# Improving an Antibody Against a Pedobacter Helix-Turn-Helix Protein

The target, a helix-turn-helix protein from Pedobacter (possibly one domain of it): MQKKNNQIGKTVSANIRKVREKKNFTQDYLAAKLAISQNAYSKIELGYSKITINRLIEIAIILEVEVRTLLNQGGSK

The starting design, an antibody Fv with a heavy and a light chain: VH: EVQLVQSGAEVKKPGESLKISCKGSGYTFTDALIGWVRQMPGKGLEWMGVINPEFSRTRYSPSFQGQVTISADKSISTAYLQWSSLKASDTAMYYCARQEVYNEGRKVDNLIDVWGKGTTVTVSS VL: QSVLTQPPSASGTPGQRVTISCSGSSSNIEKYAIYWYQQLPGTAPKLFIYRNNKRHSGVPDRFSGSKSGTSASLAISGLRSEDEADYYCAAFDSSEAITVFGTGTKVTVL

In silico complex, binder last:
Amino acid sequence: MQKKNNQIGKTVSANIRKVREKKNFTQDYLAAKLAISQNAYSKIELGYSKITINRLIEIAIILEVEVRTLLNQGGSK
Amino acid sequence: EVQLVQSGAEVKKPGESLKISCKGSGYTFTDALIGWVRQMPGKGLEWMGVINPEFSRTRYSPSFQGQVTISADKSISTAYLQWSSLKASDTAMYYCARQEVYNEGRKVDNLIDVWGKGTTVTVSS
Amino acid sequence: QSVLTQPPSASGTPGQRVTISCSGSSSNIEKYAIYWYQQLPGTAPKLFIYRNNKRHSGVPDRFSGSKSGTSASLAISGLRSEDEADYYCAAFDSSEAITVFGTGTKVTVL
Repeated sequence: MQKKNNQIGKTVSANIRKVREKKNFTQDYLAAKLAISQNAYSKIELGYSKITINRLIEIAIILEVEVRTLLNQGGSK
Repeated sequence: EVQLVQSGAEVKKPGESLKISCKGSGYTFTDALIGWVRQMPGKGLEWMGVINPEFSRTRYSPSFQGQVTISADKSISTAYLQWSSLKASDTAMYYCARQEVYNEGRKVDNLIDVWGKGTTVTVSS
Repeated sequence: QSVLTQPPSASGTPGQRVTISCSGSSSNIEKYAIYWYQQLPGTAPKLFIYRNNKRHSGVPDRFSGSKSGTSASLAISGLRSEDEADYYCAAFDSSEAITVFGTGTKVTVL
């Protein structure tokens, strides 16, 4: 069974991108702080990579937001 | 004052294990990365890898992947470089260095700004 | 390992201008800031130039950096005997999220 949960992951990935852009962080900055390649980070934002709970927490810390900001669709930030 | 204090010189035999340390002070240890740099006698600087001590996330140069282990204990502001089985070719100076990551607008600046004094490792029969 | 290419040596007499080149690629120098480090014999490297052309605290204004495309340059105007050292460029490489160093240039003051 796959992959209907892809919509939840794509929502989180899109929220990550929107928050990053709003706060004027670059993908390269996030990649450096996570110690991954820029290509690997780009795949996270595009929804091509599974995001573990630990990875999501790390991204939230780097973006200086609460994790729930990245989980919520259409909420204020 | 920001400082990185490295453990003392080591004289070892091939096949022995070794763990050297780098203690940061004068800044919040988890706000920056710690990198490790090798300099073989008479040679240039070689970046070995980096750790984000907040998450214990590591990234290695391909030349060093699987050859060393980088780790950190953020509770004592210390990073480590470790070999499970030393070779004579591991004879070198090893520096730790603080790596600041900045986002200035849309530009990334990943600056190595503070260096330890180095740990000499000599591996000989 | 990926490296940035530098000439192995450069020399000059006191008062001359010495220029050190650093050659990289689109994944490092072209996209990201370049740094320069001075390493005096028997000591750890020290940051001299950051963000292409900014001098670190305490670095004399006779040191200057520049960048164009995939290449960068460190210039020492009014060369002095205390400038005799190894010089390394460095840059972030986004494809692997690593730092790459130049091959190093030994500056000799004649």

Each chain is numbered sequentially from its first residue. All structures and outcomes here are computed predictions; nothing has been measured in an assay.

Helix-turn-helix folds are best known for binding DNA. The site on this one mixes greasy and polar surface. Target Asp28, Tyr29, Ala32 and Lys33 lie on one helical stretch, with the loop residues Asn24 and Phe25 just before it. Target Arg55, Glu58, Ile61 and Ile62 form a second helical patch.

In the starting model, heavy Phe55 packs against target Glu58, Ile61 and Ile62, while heavy Arg57 forms a salt bridge with Glu58. Heavy Asn52 hydrogen-bonds to the backbone of Lys33. Heavy Val101, Asn103 and Val108 cover the Tyr29 region, and light Tyr32 reaches Asp28.

Each round mutates the incumbent, the best design so far, and compares the result with it.

## Round 1: light 97

Problem: Light alanine 97 to serine is a small mutation in the third light-chain loop. The alanine only grazes target Ile36 and Ser37. Would the mutation hurt how this binder sticks to the target?

Solution: No, it is predicted to help, and the variant becomes the incumbent. Light Ser97 now packs against target Ser37 and hydrogen-bonds to the backbone of Gln38. The likely reason is polarity: serine's hydroxyl can make a bond that alanine cannot.

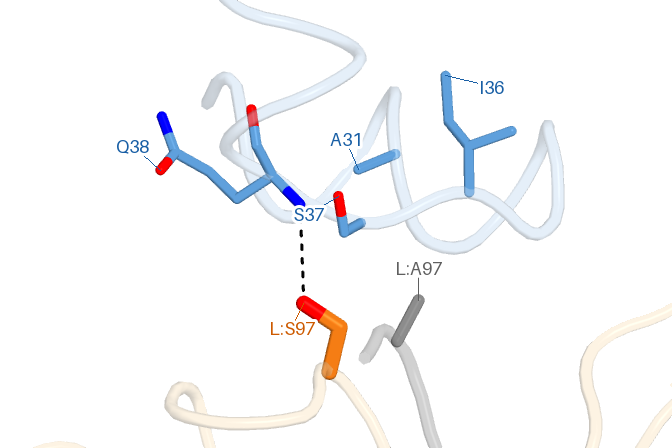
Light alanine 97 to serine, with the old side chain in gray, the new one in orange and target Ala31, Ile36, Ser37 and Gln38 in blue. Throughout, dashed lines are the polar contacts of just the one model drawn; only those that persist from model to model count as bonds in the text.

## Round 2: heavy 58 and light 32

Problem: Two mutations arrive together: heavy threonine 58 to tyrosine and light tyrosine 32 to threonine. Heavy Thr58 makes slight contact with target Ala35. Light Tyr32 packs against target Asp28 and hydrogen-bonds to it. Does the pair make this a weaker binder of the target?

Solution: Yes, a much weaker one by prediction, so the incumbent stays. Heavy Tyr58 gains nothing over threonine, and light Thr32 has no steady contact with the target, though heavy Arg57 now packs on Glu58. Losing the light-chain contact with Asp28 probably matters, but the pairing leaves the blame unassigned.

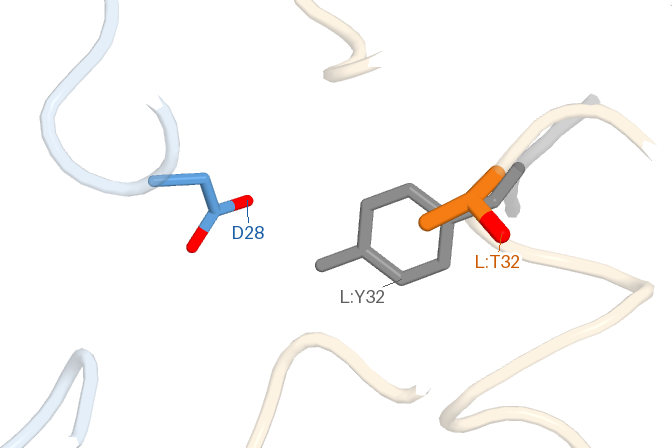
Light tyrosine 32 to threonine, shown beside target Asp28.

## Round 3: heavy 102

Problem: Heavy tyrosine 102 to lysine swaps an aromatic ring for a positive charge in the third heavy-chain loop. The tyrosine just brushes target Tyr29. After the mutation, does the binder bind the target more or less avidly?

Solution: More avidly, according to the prediction, and the lysine joins the incumbent. Heavy Lys102 touches Tyr29 as lightly as its predecessor did, while nearby heavy Val108 gains packing on that same ring. These contacts do not clearly explain the gain.

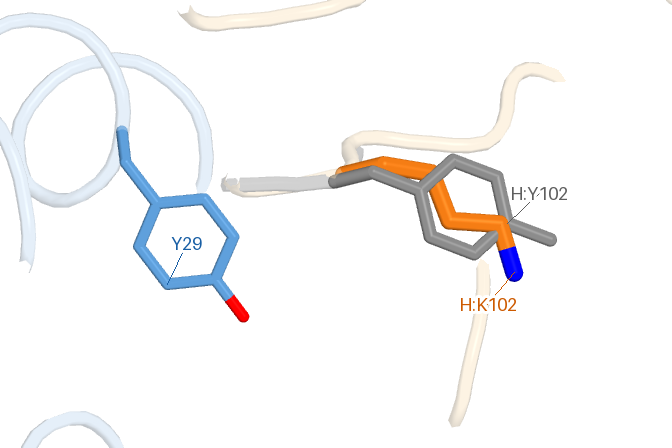
Heavy tyrosine 102 to lysine, shown beside target Tyr29.

## Round 4: heavy 101 and heavy 103

Problem: Heavy valine 101 to threonine comes with heavy asparagine 103 to histidine. Val101 packs on target Tyr29 and Ala32. Asn103 hydrogen-bonds to the backbone of Asn24 and Thr26 and packs on Phe25 and Tyr29. Is this variant an improvement over the incumbent for binding the target?

Solution: No, it is a predicted step backward, and the incumbent stays. Heavy Thr101 keeps Tyr29 but not Ala32, and heavy His103 holds no steady contact. Heavy Arg106 shifts, trading its hydrogen bond to Asn24 for packing on Phe25, a backbone-to-backbone bond with Thr26 and a salt bridge with Glu64. Those gains apparently do not repay the losses, though the two mutations cannot be judged separately.

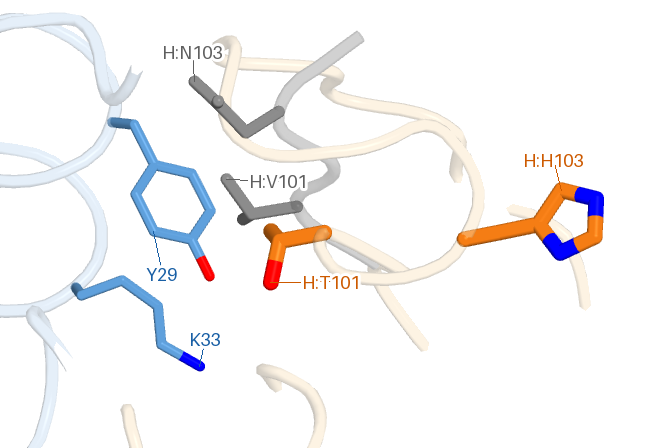
Heavy asparagine 103 to histidine and valine 101 to threonine, with the old binder laid onto the new pose beside target Tyr29 and Lys33.

## Round 5: light 92

Problem: Light phenylalanine 92 to histidine changes a third-loop residue that has no steady contact with the target. Characterise the binding outcome.

Solution: Binding is predicted to be essentially unchanged, and the incumbent stays. Light His92 also makes no steady contact. Heavy Val108 loses its packing on Tyr29 in this model, without a visible penalty. A position this far from the target probably has little direct say.

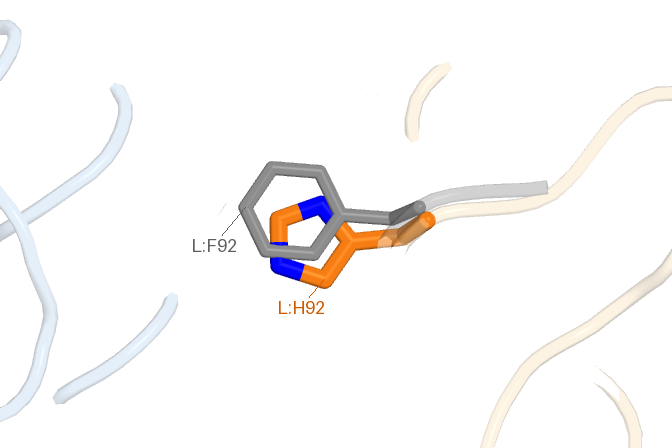
Light phenylalanine 92 to histidine, where no target residue is close enough to be drawn.

## Round 6: light 32 again

Problem: Light tyrosine 32 to phenylalanine removes only a hydroxyl. The tyrosine packs against target Asp28 and hydrogen-bonds to it. Should this mutation go into the affinity-maturation round?

Solution: It is optional, since predicted binding is about the same; the incumbent keeps its tyrosine. Light Phe32 still packs on Asp28 but loses the hydrogen bond. The aromatic ring seems to supply most of what this position offers, with the hydroxyl dispensable.

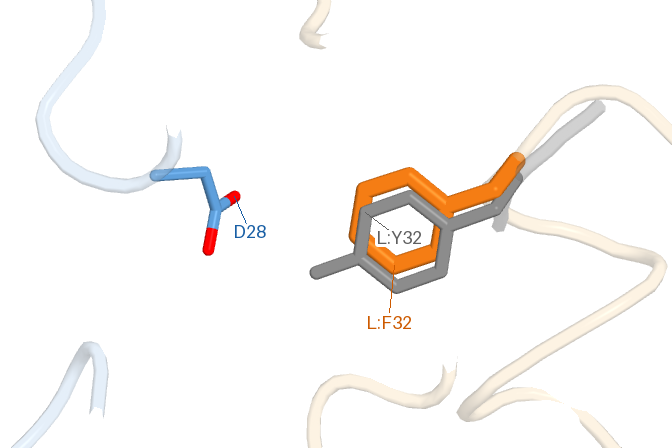
Light tyrosine 32 to phenylalanine, shown beside target Asp28.

## Round 7: heavy 102 and light 97

Problem: Heavy lysine 102 to leucine is paired with light serine 97 to tyrosine. Lys102 barely meets target Tyr29, while Ser97 packs on Ser37 and bonds to the backbone of Gln38. Would the pair hurt how this binder sticks to the target?

Solution: Yes, it is predicted to hurt, and the incumbent stays. Light Tyr97 packs on Ser37 and Gln38 and hydrogen-bonds to Asp28, and the backbone of heavy Asp31 gains a bond to Lys33. Yet heavy Arg59 loses Ile36 and Ser37, and light Tyr32 no longer packs on Asp28. The larger light side chain may crowd its neighbours, but heavy Leu102 could share the blame.

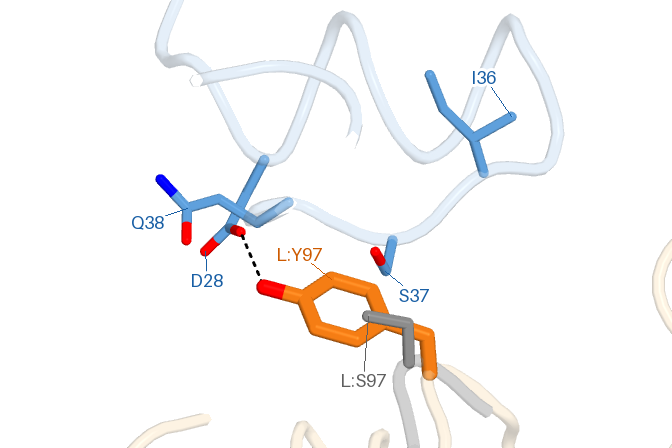
Light serine 97 to tyrosine, shown beside target Asp28, Ile36, Ser37 and Gln38.

## Round 8: heavy 54 and heavy 59

Problem: Heavy glutamate 54 to tyrosine joins heavy arginine 59 to histidine, both in the second heavy-chain loop. Glu54 just reaches target Ile61, and Arg59 packs along Ala35, Ile36 and Ser37. Does the pair make this a weaker binder of the target?

Solution: Yes, a weaker binder by prediction, so the incumbent stays. Heavy Tyr54 now packs on Ile61, but heavy His59 covers only Ala35 and Ser37. Histidine is shorter than arginine, which may explain the lost reach to Ile36. Which mutation does the harm remains open.

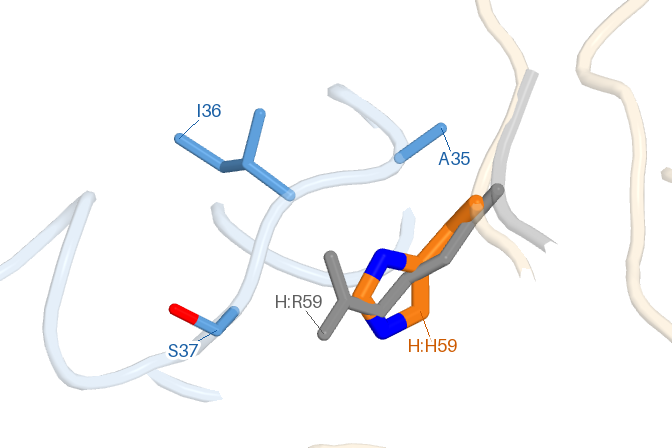
Heavy arginine 59 to histidine, shown beside target Ala35, Ile36 and Ser37.

## Round 9: heavy 106

Problem: Heavy arginine 106 to isoleucine replaces a long charged side chain with a greasy one. The arginine hydrogen-bonds to target Asn24. After the mutation, does the binder bind the target more or less avidly?

Solution: Less avidly, the prediction says, and the incumbent stays. Heavy Ile106 merely grazes Thr26. A greasy side chain probably gains little beside polar Asn24 and Thr26.

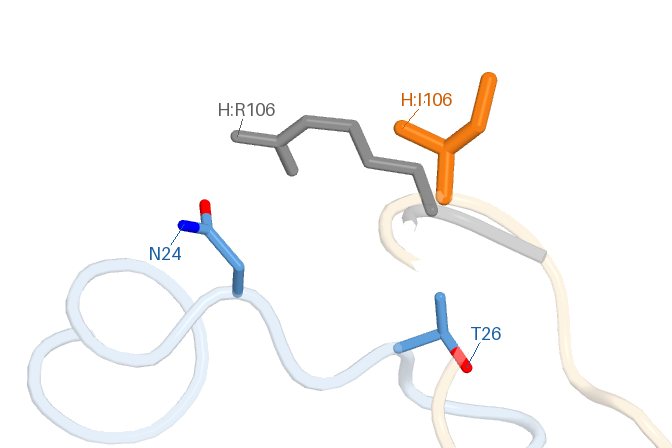
Heavy arginine 106 to isoleucine, shown beside target Asn24 and Thr26.

## Round 10: heavy 33

Problem: Heavy leucine 33 to phenylalanine enlarges a first-loop side chain that lightly touches target Ala32. Is this variant an improvement over the incumbent for binding the target?

Solution: No, it is a large step backward by prediction, and the incumbent stays. Heavy Phe33 packs on Ala32 and Lys33, and heavy Arg57 gains Leu34. In exchange, heavy Val101 loses Ala32 and heavy Arg59 loses Ile36. The added bulk probably disturbs a well-fitted neighbourhood.

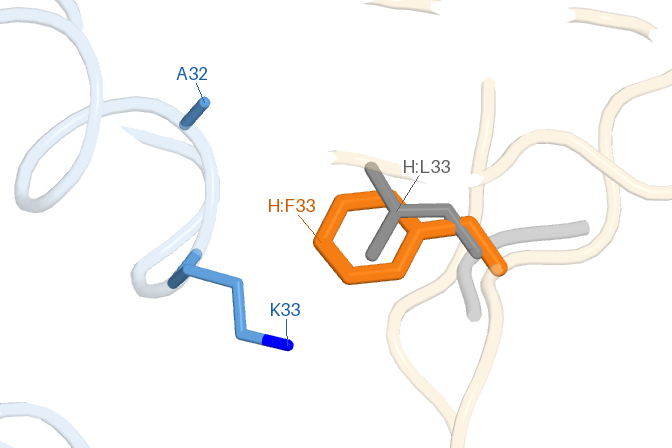
Heavy leucine 33 to phenylalanine, shown beside target Ala32 and Lys33.

## Round 11: heavy 31 and heavy 55

Problem: Heavy aspartate 31 to glutamate comes with heavy phenylalanine 55 to arginine. Asp31 makes faint contact with target Lys33; Phe55 packs on Glu58, Ile61 and Ile62. Characterise the binding outcome.

Solution: Binding is predicted to be severely impaired, and the incumbent stays. The model gives no trustworthy placement of the variant, so its new contacts cannot be read. A charged side chain is a poor stand-in for an aromatic ring against two isoleucines, which makes position 55 the likelier culprit, though not a proven one.

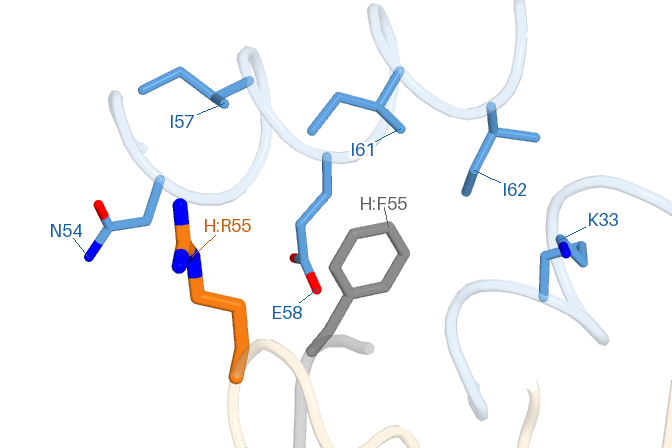
Heavy phenylalanine 55 to arginine, shown beside target Lys33, Asn54, Ile57, Glu58, Ile61 and Ile62.

## Round 12: heavy 58 again

Problem: Heavy threonine 58 to asparagine exchanges one small polar side chain for another. The threonine has only a light touch on target Ala35. Should this mutation go into the affinity-maturation round?

Solution: It is optional; predicted binding is about the same, and the incumbent stays. Heavy Asn58 touches Ala35 just as lightly, so little at the interface appears to depend on this exchange.

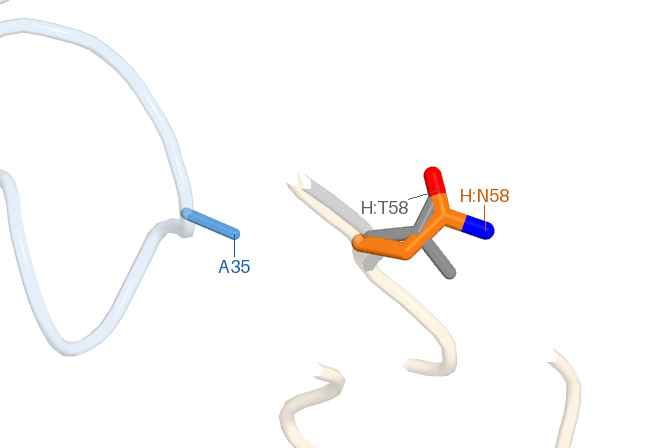
Heavy threonine 58 to asparagine, shown beside target Ala35.

## Round 13: heavy 110

Problem: Heavy asparagine 110 to tryptophan puts a large aromatic ring where a small polar side chain skims target Ala32. Would the mutation hurt how this binder sticks to the target?

Solution: No, there is likely no real effect, and the incumbent stays. Heavy Trp110 packs on Ala32, and heavy Arg57 gains Leu34. Meanwhile heavy Arg106 loses its bond to Asn24, and light Ser97 loses its bond to the Gln38 backbone. Gains and losses may roughly cancel.

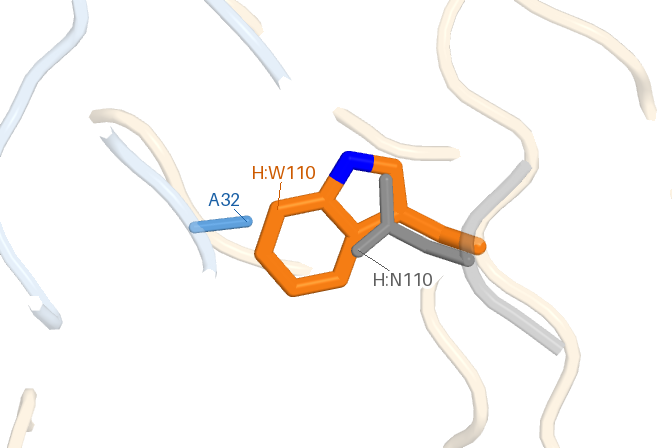
Heavy asparagine 110 to tryptophan, shown beside target Ala32.

## Round 14: heavy 31 again

Problem: Heavy aspartate 31 to lysine reverses the charge at a residue that scarcely meets target Lys33. Does it make this a weaker binder of the target?

Solution: Not weaker, just equivalent by prediction, and the incumbent stays. The backbone of heavy Lys31 bonds to Lys33, while heavy Val108 loses its packing on Tyr29. Because the new bond comes from the backbone, the side chain's charge may count for little here.

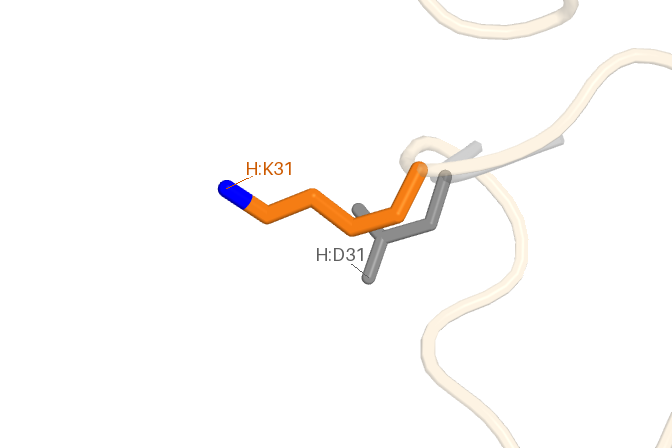
Heavy aspartate 31 to lysine, where no target residue is close enough to be drawn.

## Round 15: heavy 106 and heavy 108

Problem: Heavy arginine 106 to glycine is combined with heavy valine 108 to phenylalanine. Arg106 hydrogen-bonds to target Asn24, and Val108 packs on Asp28 and Tyr29. After both mutations, does the binder bind the target more or less avidly?

Solution: More avidly, it is predicted, and the pair enters the incumbent. Heavy Gly106 only skims Asn24 and Thr26, but heavy Phe108 packs on Asp28, Tyr29 and Ala32. The larger aromatic surface plausibly helps, although glycine's share is unknown.

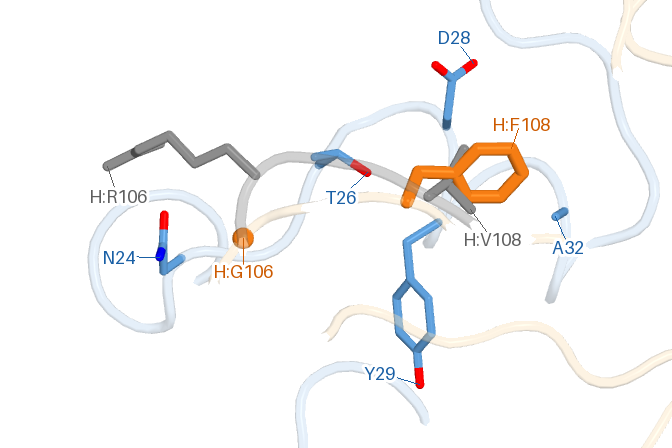
Heavy valine 108 to phenylalanine and arginine 106 to glycine, shown beside target Asn24, Thr26, Asp28, Tyr29 and Ala32.

## Round 16: heavy 101 again

Problem: Heavy valine 101 to tryptophan greatly enlarges a side chain that packs on target Tyr29, Ala32 and Lys33. Is this variant an improvement over the incumbent for binding the target?

Solution: No, it is predicted to be a large step backward, and the incumbent stays. Heavy Trp101 packs only on Ala32. The ring is probably too big for the space that valine fills.

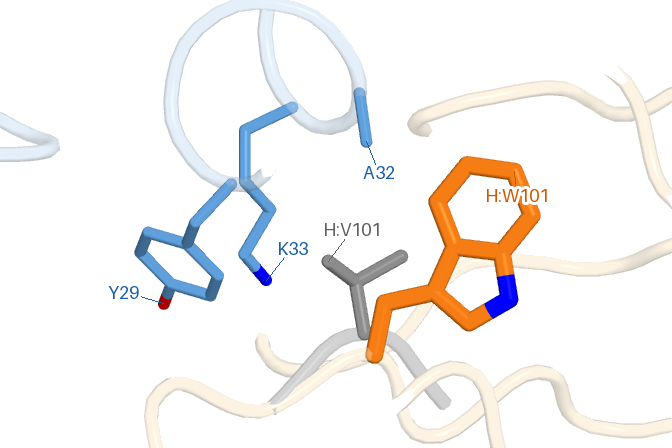
Heavy valine 101 to tryptophan, shown beside target Tyr29, Ala32 and Lys33.

## The best design

The overall best is the incumbent set in Round 15. It carries light serine 97 and heavy lysine 102, glycine 106 and phenylalanine 108, and is predicted to bind far better than the starting design.

The final design: VH: EVQLVQSGAEVKKPGESLKISCKGSGYTFTDALIGWVRQMPGKGLEWMGVINPEFSRTRYSPSFQGQVTISADKSISTAYLQWSSLKASDTAMYYCARQEVKNEGGKFDNLIDVWGKGTTVTVSS VL: QSVLTQPPSASGTPGQRVTISCSGSSSNIEKYAIYWYQQLPGTAPKLFIYRNNKRHSGVPDRFSGSKSGTSASLAISGLRSEDEADYYCAAFDSSESITVFGTGTKVTVL

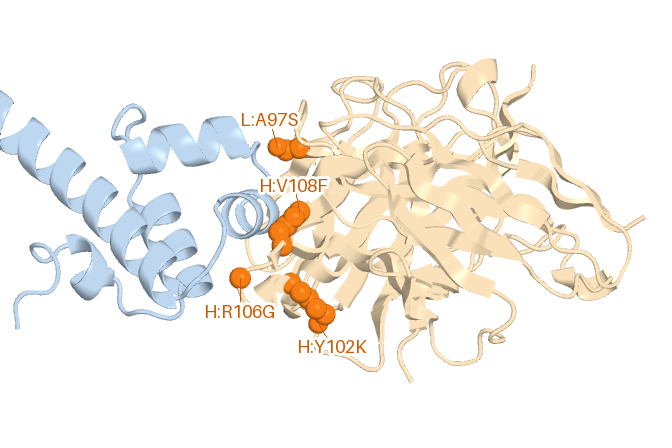
The whole final complex, with the target in pale blue, the binder in pale orange and the side chains that differ from the start as orange spheres.

## What this target wants from a binder

Around target Tyr29 and Ala32, the predictions favor greasy side chains of the right size: valine at heavy 101, where tryptophan fares far worse, and leucine rather than phenylalanine at heavy 33. Phenylalanine at heavy 108 looks favorable, but was tried only alongside glycine 106. At heavy 106, isoleucine is best avoided.

Beside target Ile61 and Ile62, an aromatic ring at heavy 55 looks valuable and arginine risky, though that test included a second mutation. Heavy Arg57 pairs its charge with Glu58, and heavy Asn52 holds the Lys33 backbone; neither was varied. Long arginine at heavy 59 and asparagine at heavy 103 are sensible to keep, with evidence only from paired mutations.

On the light chain, an aromatic ring at 32 suits Asp28, with or without its hydroxyl. Small, polar serine at 97 beats alanine; tyrosine there is doubtful. Lysine at heavy 102 is favored over tyrosine for reasons the contacts do not reveal.

Heavy 31, 58 and 110 and light 92 each tolerate at least one substitution, so they offer room for other needs. The broader lesson is that a new contact helps only if its neighbours keep theirs.